# Substitutions in a nanobody against cytochrome b-c1 complex subunit 7

Target, cytochrome b-c1 complex subunit 7 from green plants: MALSAFTRWLTDPSRNWFARQHCKTVSRRLKNYGLRYDDLYDPMYDLDIKEALARLPRGIVDARNQRLKRAMDLSMKHEYLSKDLQAKQTPFRSYLQDMLALVKKERAEREALGALPLYQRTIP

Starting nanobody: EVQLVESGGGLVQPGGSLRLSCAASGRGYFILFMAWYRQAPGKGRELVAGIFDNGNTKYADSVKGRFTISRDNAKNTLYLQMNSLRPEDTAVYYCVALAYRLNSSGNIVSGGRLYWGQGTLVTVSS

Folding the sequences together gives this model.
């Protein structure tokens, strides 16, 4: 299972019982700091994440960065997001998974083409 | 990172019992879900039973009523009590954990990852 497909399966509570239980359990921890699940993917340690974030619209990346800055501030103060704001959070609303899947598919295709014999490299 | 070590496998006669254990180690992790998967020769891995940190469980239909999963959160240890064993239960049993890394404030700082043990062989044969 591709990593992006696994994450999409894991974070969609409508798909199955396991994903529903996972989302229920993780949701409270994410809401405490106003985070989304996709915010947890770190571009410093994964080039596919770095590329996916570079391709996303700037507004989406800016909103991600604002959530991360807020979560860091709350964590340093040993505080949670207010309960009113926690209620408004959508921790499993995805913004990264489609682009990440595309990036991984393109990398796999490049690797497969690099393995083909030279006589098969002509483009139709 | 989370390390998982299984024990308790062995040879047992049909109708017998075994208790599998899986010790989880690793600091700075929240282990949300643990499970036993099994793989019989020539077959894919299948879920046997799983348990969330809050105690919610799921069992494969083929083991309901015969197997009991449990978890000691204080010891980070997963158990599988296997009763009324049948030859078709013969497989390598794997411990699996879904875990999240935490910072010092208890905030999740990475996406969930699956960690696998090396497996323990259960053979049910007369």
């Amino acid at each position: 299972m591709a990593l992006s497909a696994f994450t999409r399966w894991l974070t969609d509570p409508s798909r199955n019982w396991f994903a529903r239980q996972h989302c229920k359990t993780v949701s409270r921890r994410l809401k405490n700091y106003g985070l989304r699940y996709d915010d947890l993917y770190d571009p410093m340690y994964d080039l596919d994440i770095k590329e996916a974030l570079a391709r996303l619209p700037r507004g989406i990346v800016d909103a991600r960065n604002q959530r991360l800055k807020r979560a860091m501030d709350l964590s340093m103060k040993h505080e949670y997001l207010s309960k009113d704001l926690q209620a408004k959070q959508t921790p499993f609303r995805s913004y990264l998974q489609d682009m990440l899947a595309l990036v991984k598919k393109e990398r796999a295709e490049r690797e497969a083409l690099g393995a083909l014999p030279l006589y098969q490299r002509t483009i139709p | 990172e989370v390390q998982l070590v299984e024990s308790g496998g062995g040879l047992v006669q049909p109708g017998g019992s075994l208790r599998l254990s899986c010790a989880a180690s690793g600091r700075g992790y929240f282990i949300l879900f643990m499970a036993w998967y099994r793989q019989a020769p020539g077959k894919g891995r299948e879920l046997v039973a799983g348990i969330f940190d809050n105690g919610n469980t799921k069992y494969a239909d083929s083991v309901k009523g015969r197997f009991t999963i449990s978890r000691d959160n204080a010891k980070n240890t997963l158990y599988l009590q296997m009763n009324s064993l049948r030859p078709e239960d013969t497989a390598v049993y794997y411990c699996v954990a879904l875990a999240y890394r935490l910072n010092s404030s208890g905030n999740i700082v990475s996406g969930g990852r699956l960690y696998w043990g090396q497996g323990t062989l259960v053979t049910v044969s007369s």

The site is mostly helical. Target W17, F18, H22 and T25 face the nanobody's CDR1 and CDR2, while CDR3 extends to target Y33, Y37, L40 and S75. Numbering is sequential along each chain, not by an antibody scheme.

Nothing here is measured: the structures are predicted, and every binding outcome is inferred from them. Each candidate is compared with the template, the best design so far.

## CDR3 along the central helix

I to L at position 108 is predicted to strengthen binding, and becomes the template. This CDR3 leucine keeps isoleucine's packing against target R29 and L40 and adds target L30. Moving the side-chain branch outward probably improves the hydrophobic fit.

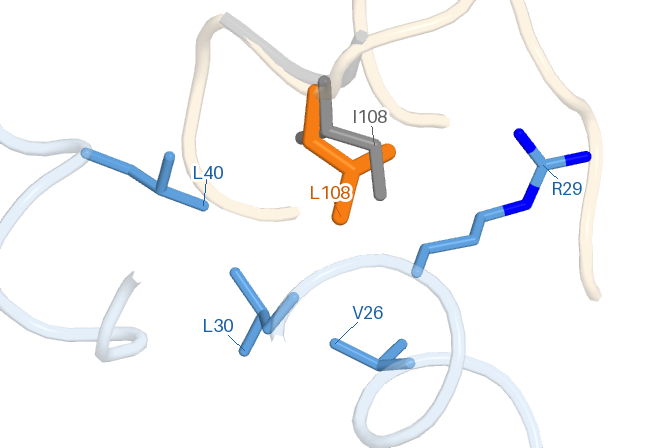
I to L at position 108, with the old side chain gray, the new one orange, and target V26, R29, L30 and L40 blue. Throughout, dashed lines are the polar contacts of just the one model drawn; the text goes by what most predictions agree on, which may be fewer bonds.

Y to R at position 100 is predicted to weaken binding greatly. The CDR3 tyrosine hydrogen-bonds to target H22 and Y37 and packs against both, plus V26. With arginine there is no reliable pose; a flexible, charged chain is plausibly a poor substitute for that ring.

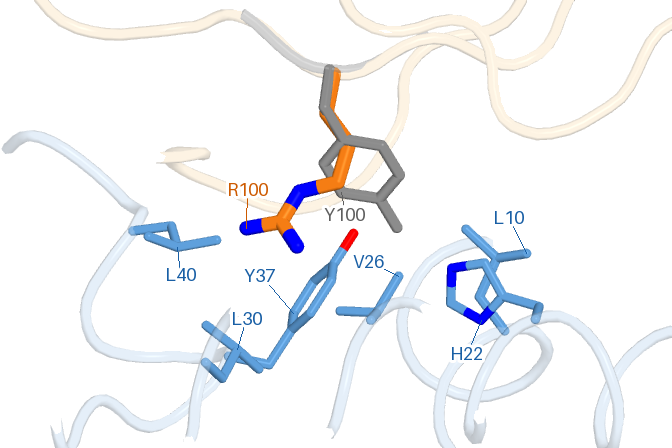
Y to R at position 100, overlaid on the template's pose, with target H22, V26 and Y37.

## CDR2 beside target W17 and Q21

With N to W at position 56, predicted binding weakens. Asparagine touches target W17 and hydrogen-bonds to Q21, whereas tryptophan only rests against Q21. Extra bulk apparently does not repay the lost polar contact.

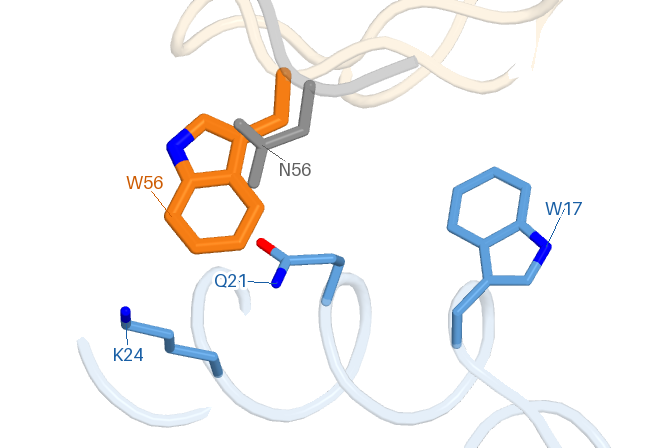
N to W at position 56, with target W17, Q21 and K24.

A large predicted weakening follows from F to N at position 52. The CDR2 phenylalanine lies against target W17, F18, Q21 and H22, a largely aromatic patch. The asparagine candidate cannot be placed with confidence, perhaps because a small amide covers so little of that surface.

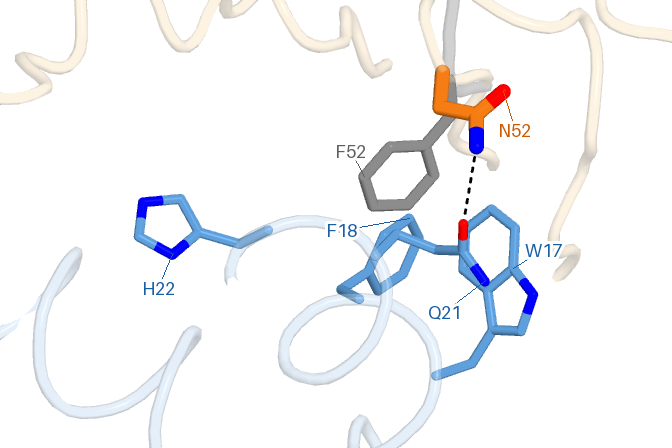
F to N at position 52, with target W17, F18, Q21 and H22.

F to Q at position 52 is also predicted to weaken binding sharply. Glutamine is longer than asparagine, yet of the ring's partners it retains only target F18.

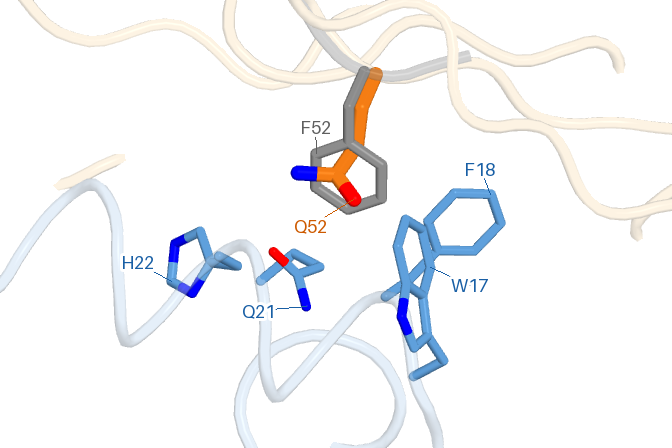
F to Q at position 52, beside target W17, F18, Q21 and H22.

## The CDR3 tip and the aromatic contacts

Together, N to H at position 103 and N to W at position 107 are predicted to weaken binding. Tryptophan extends position 107's packing from target Y33 to L35, A71, M72 and S75. However, position 103 trades its hydrogen bond to target S75 for contact with M72, and binder S105 loses its bond to the S75 backbone. Those losses may outweigh the packing, though neither substitution can be blamed alone.

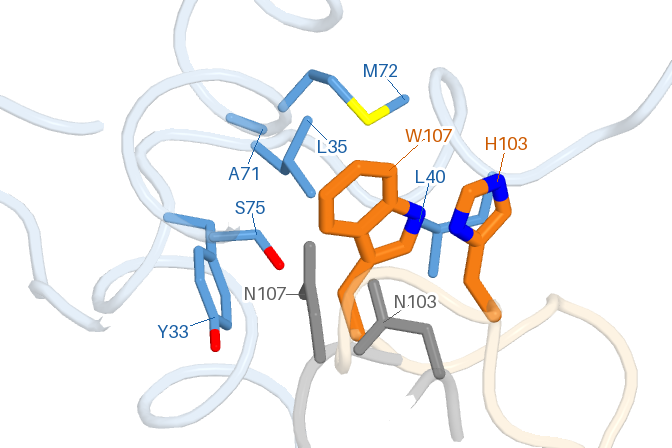
N to H at position 103 and N to W at position 107, with target Y33, M72 and S75.

Pairing F to M at position 52 with Y to M at position 100 is predicted to weaken binding severely. Both rings bordering target H22 disappear, along with tyrosine's hydroxyl, and no dependable pose remains. Hydrophobicity alone seems insufficient, but the two effects cannot be separated.

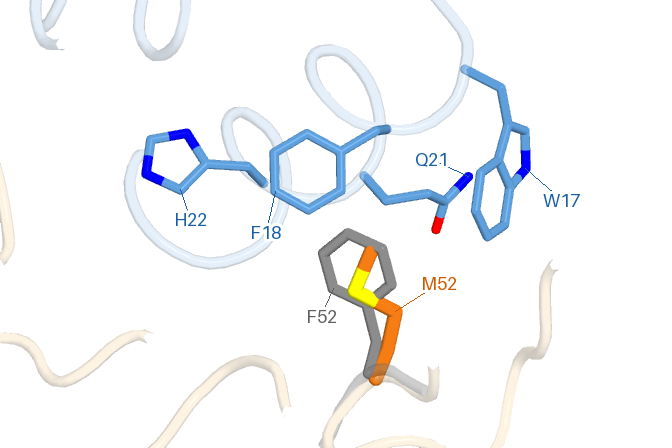
F to M at position 52, overlaid on the template's pose, with target W17, F18, Q21 and H22.

For F to V at position 33, the prediction is much weaker binding. This CDR1 phenylalanine packs against target F18. Valine may be too short to do so and offers no polar group in exchange, though its pose is too uncertain to check.

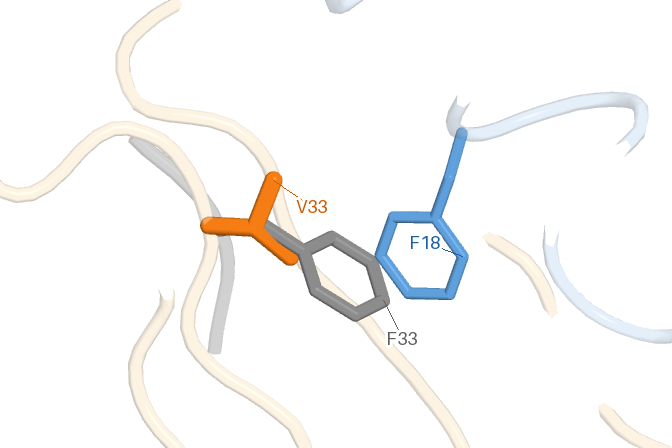
F to V at position 33, with target F18.

## Around target Y37, L40 and the rim

G to P at position 111 is predicted to strengthen binding and is carried forward. Glycine only grazes target Y37 and L40, while proline packs against both and reaches Y41. Its ring adds nonpolar surface and may also stiffen CDR3.

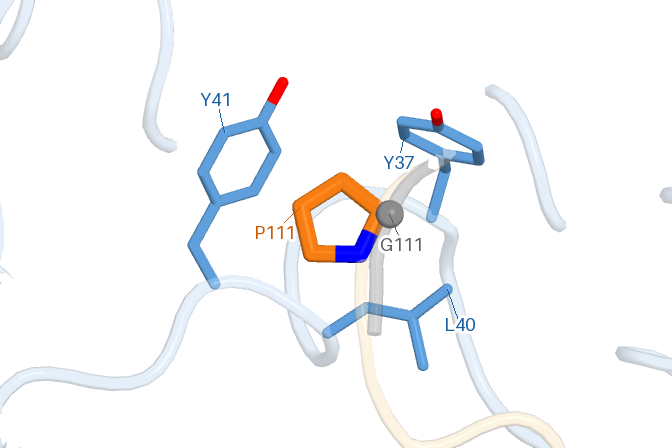
G to P at position 111, with target Y37, L40 and Y41.

N to F at position 107 leaves predicted binding about the same, so the template stays. Phenylalanine keeps target Y33 and adds L35, A71 and M72, but binder S105 stops packing against target S75. Touching more residues need not bring a net gain.

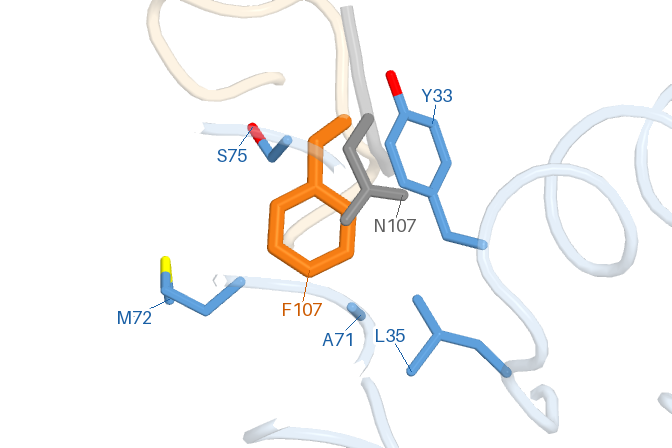
N to F at position 107, with target Y33, L35, A71, M72 and S75.

T to I at position 57 makes little difference to predicted binding and is not kept. Either CDR2 residue merely brushes target W17, so the added hydrophobicity probably has little to act on.

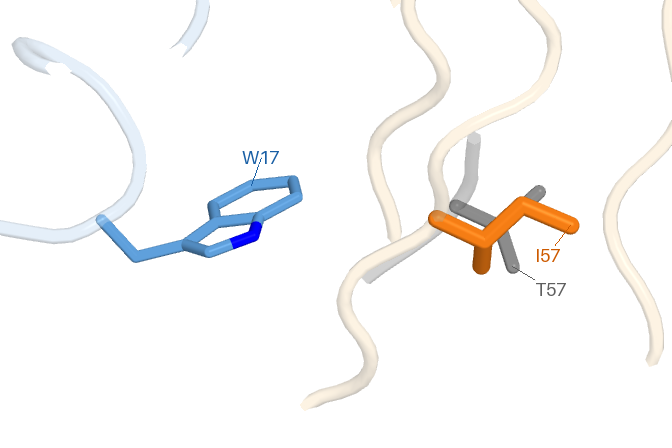
T to I at position 57, with target W17.

S to F at position 110 is predicted to weaken binding considerably. The CDR3 serine skims target L40, whereas phenylalanine meets target R20 and C23 in a shifted pose. Binder F30 and L32 both lose target T25, and F30 also loses R29, suggesting that the original arrangement cannot accommodate the ring.

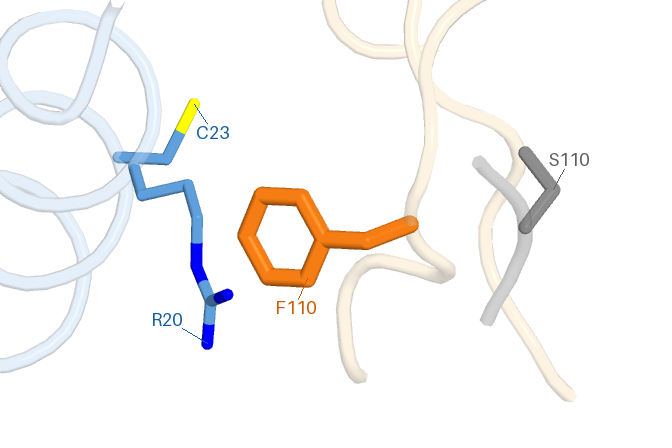
S to F at position 110, with the old binder overlaid on the new pose near target R20 and C23.

## CDR1 against target H22, T25 and R29

F to D at position 33 is predicted to strengthen binding, giving a new template. Aspartate still contacts target F18, and it also packs against and hydrogen-bonds to H22 and T25. Valine's side chain cannot form such bonds, which may explain the contrast.

The pose moves too. Binder L32 gains target R29, binder A35 gains target F18, and the nanobody's framework Y37 hydrogen-bonds to target N16. Meanwhile, binder F30 stops packing against target T25 and R29, and binder L32 leaves T25.

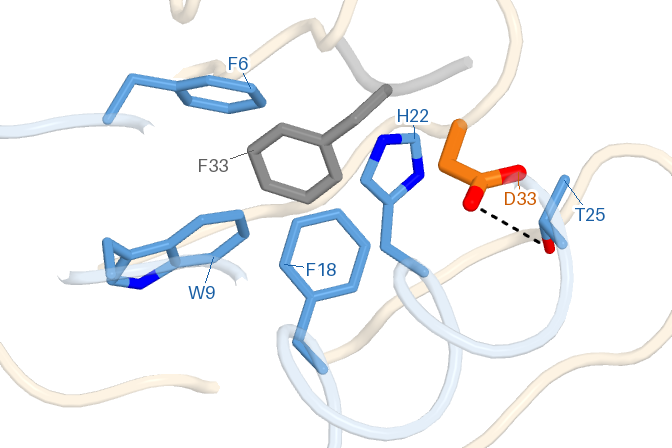
F to D at position 33, with target F18, H22 and T25.

With F to W at position 30, binding is predicted to weaken greatly. Phenylalanine hardly reaches target R29; tryptophan packs against it and T25. But the pose shifts and binder D33 loses its hydrogen bond to T25, so the larger ring seems to disrupt more useful contacts.

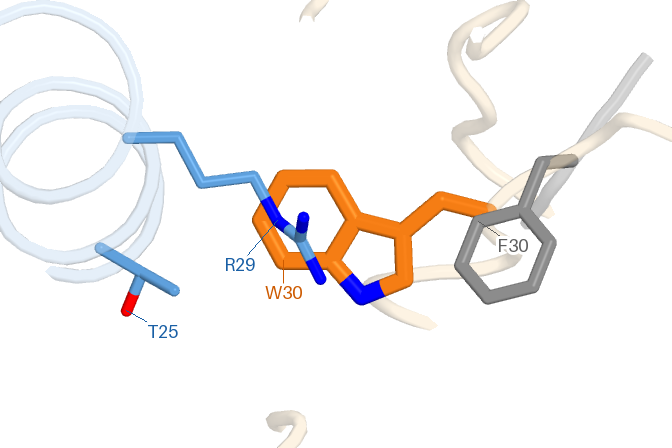
F to W at position 30, with target T25 and R29.

Combining D to G at position 33 with S to G at position 110 gives far weaker predicted binding. Position 33 loses all stable contact, including its hydrogen bonds, while position 110 remains barely within reach of target L40. That points toward the missing aspartate, although a more flexible CDR3 could contribute.

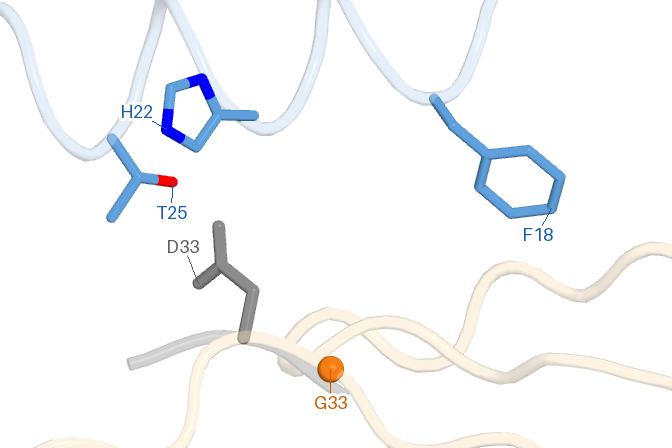
D to G at position 33, with target F18, H22 and T25.

## The target's N-terminal aromatics and the CDR3 tip

K to H at position 58 is predicted to weaken binding markedly. The CDR2 lysine lies against target W17, as its long chain is well suited to do. Histidine holds no stable contact, the pose shifts, and binder D33 loses its packing against target F18 and H22.

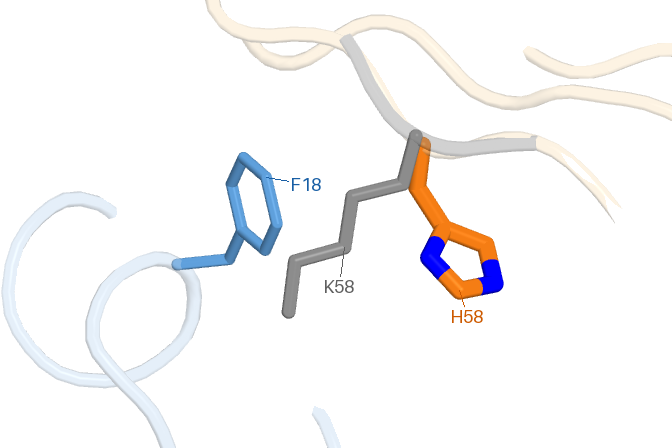
K to H at position 58, with the old binder overlaid on the new pose near target F18.

L to V at position 98 and N to L at position 107 are jointly predicted to strengthen binding, and both are kept. Valine retains leucine's partners, target F6, W9, F18 and H22. Further along CDR3, the new leucine keeps target Y33 and adds S75. Either substitution could be responsible, since neither is tested alone.

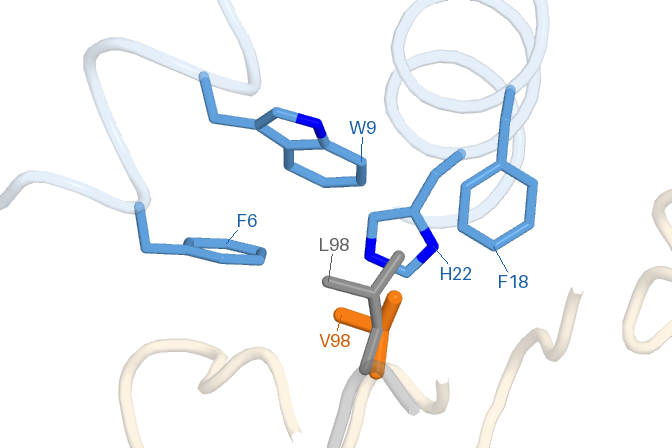
L to V at position 98, with target F6, W9, F18 and H22.

## The whole interface

The best design carries D33, V98, L107, L108 and P111. Its modelled interface is confident, and it is predicted to bind far more strongly than the starting nanobody.

Final sequence: EVQLVESGGGLVQPGGSLRLSCAASGRGYFILDMAWYRQAPGKGRELVAGIFDNGNTKYADSVKGRFTISRDNAKNTLYLQMNSLRPEDTAVYYCVAVAYRLNSSGLLVSPGRLYWGQGTLVTVSS

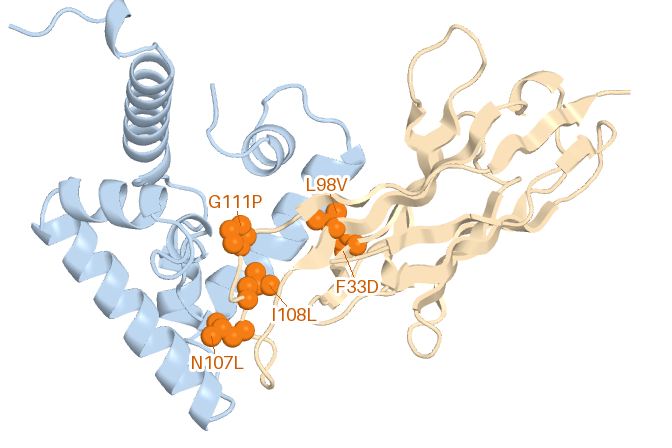
The final complex, with the target pale blue, the binder pale orange and side chains that differ from the start as orange spheres.

The predictions favor aromatic rings at binder positions 52 and 100, lysine at 58 against target W17, and aspartate at 33 to hydrogen-bond with target H22 and T25. In CDR3, they favor modest nonpolar side chains: leucine at 108 and proline at 111 around target L40, plus valine at 98 and leucine at 107 as a pair. Binder N103 and S105 appear worth keeping for their hydrogen bonds to target S75.

They disfavor amides at binder position 52, arginine at 100, valine at 33, histidine at 58, tryptophan at 30 or 56, and phenylalanine at 110. Added bulk fares poorly in these models when it costs existing hydrogen bonds or pulls neighboring residues off the target.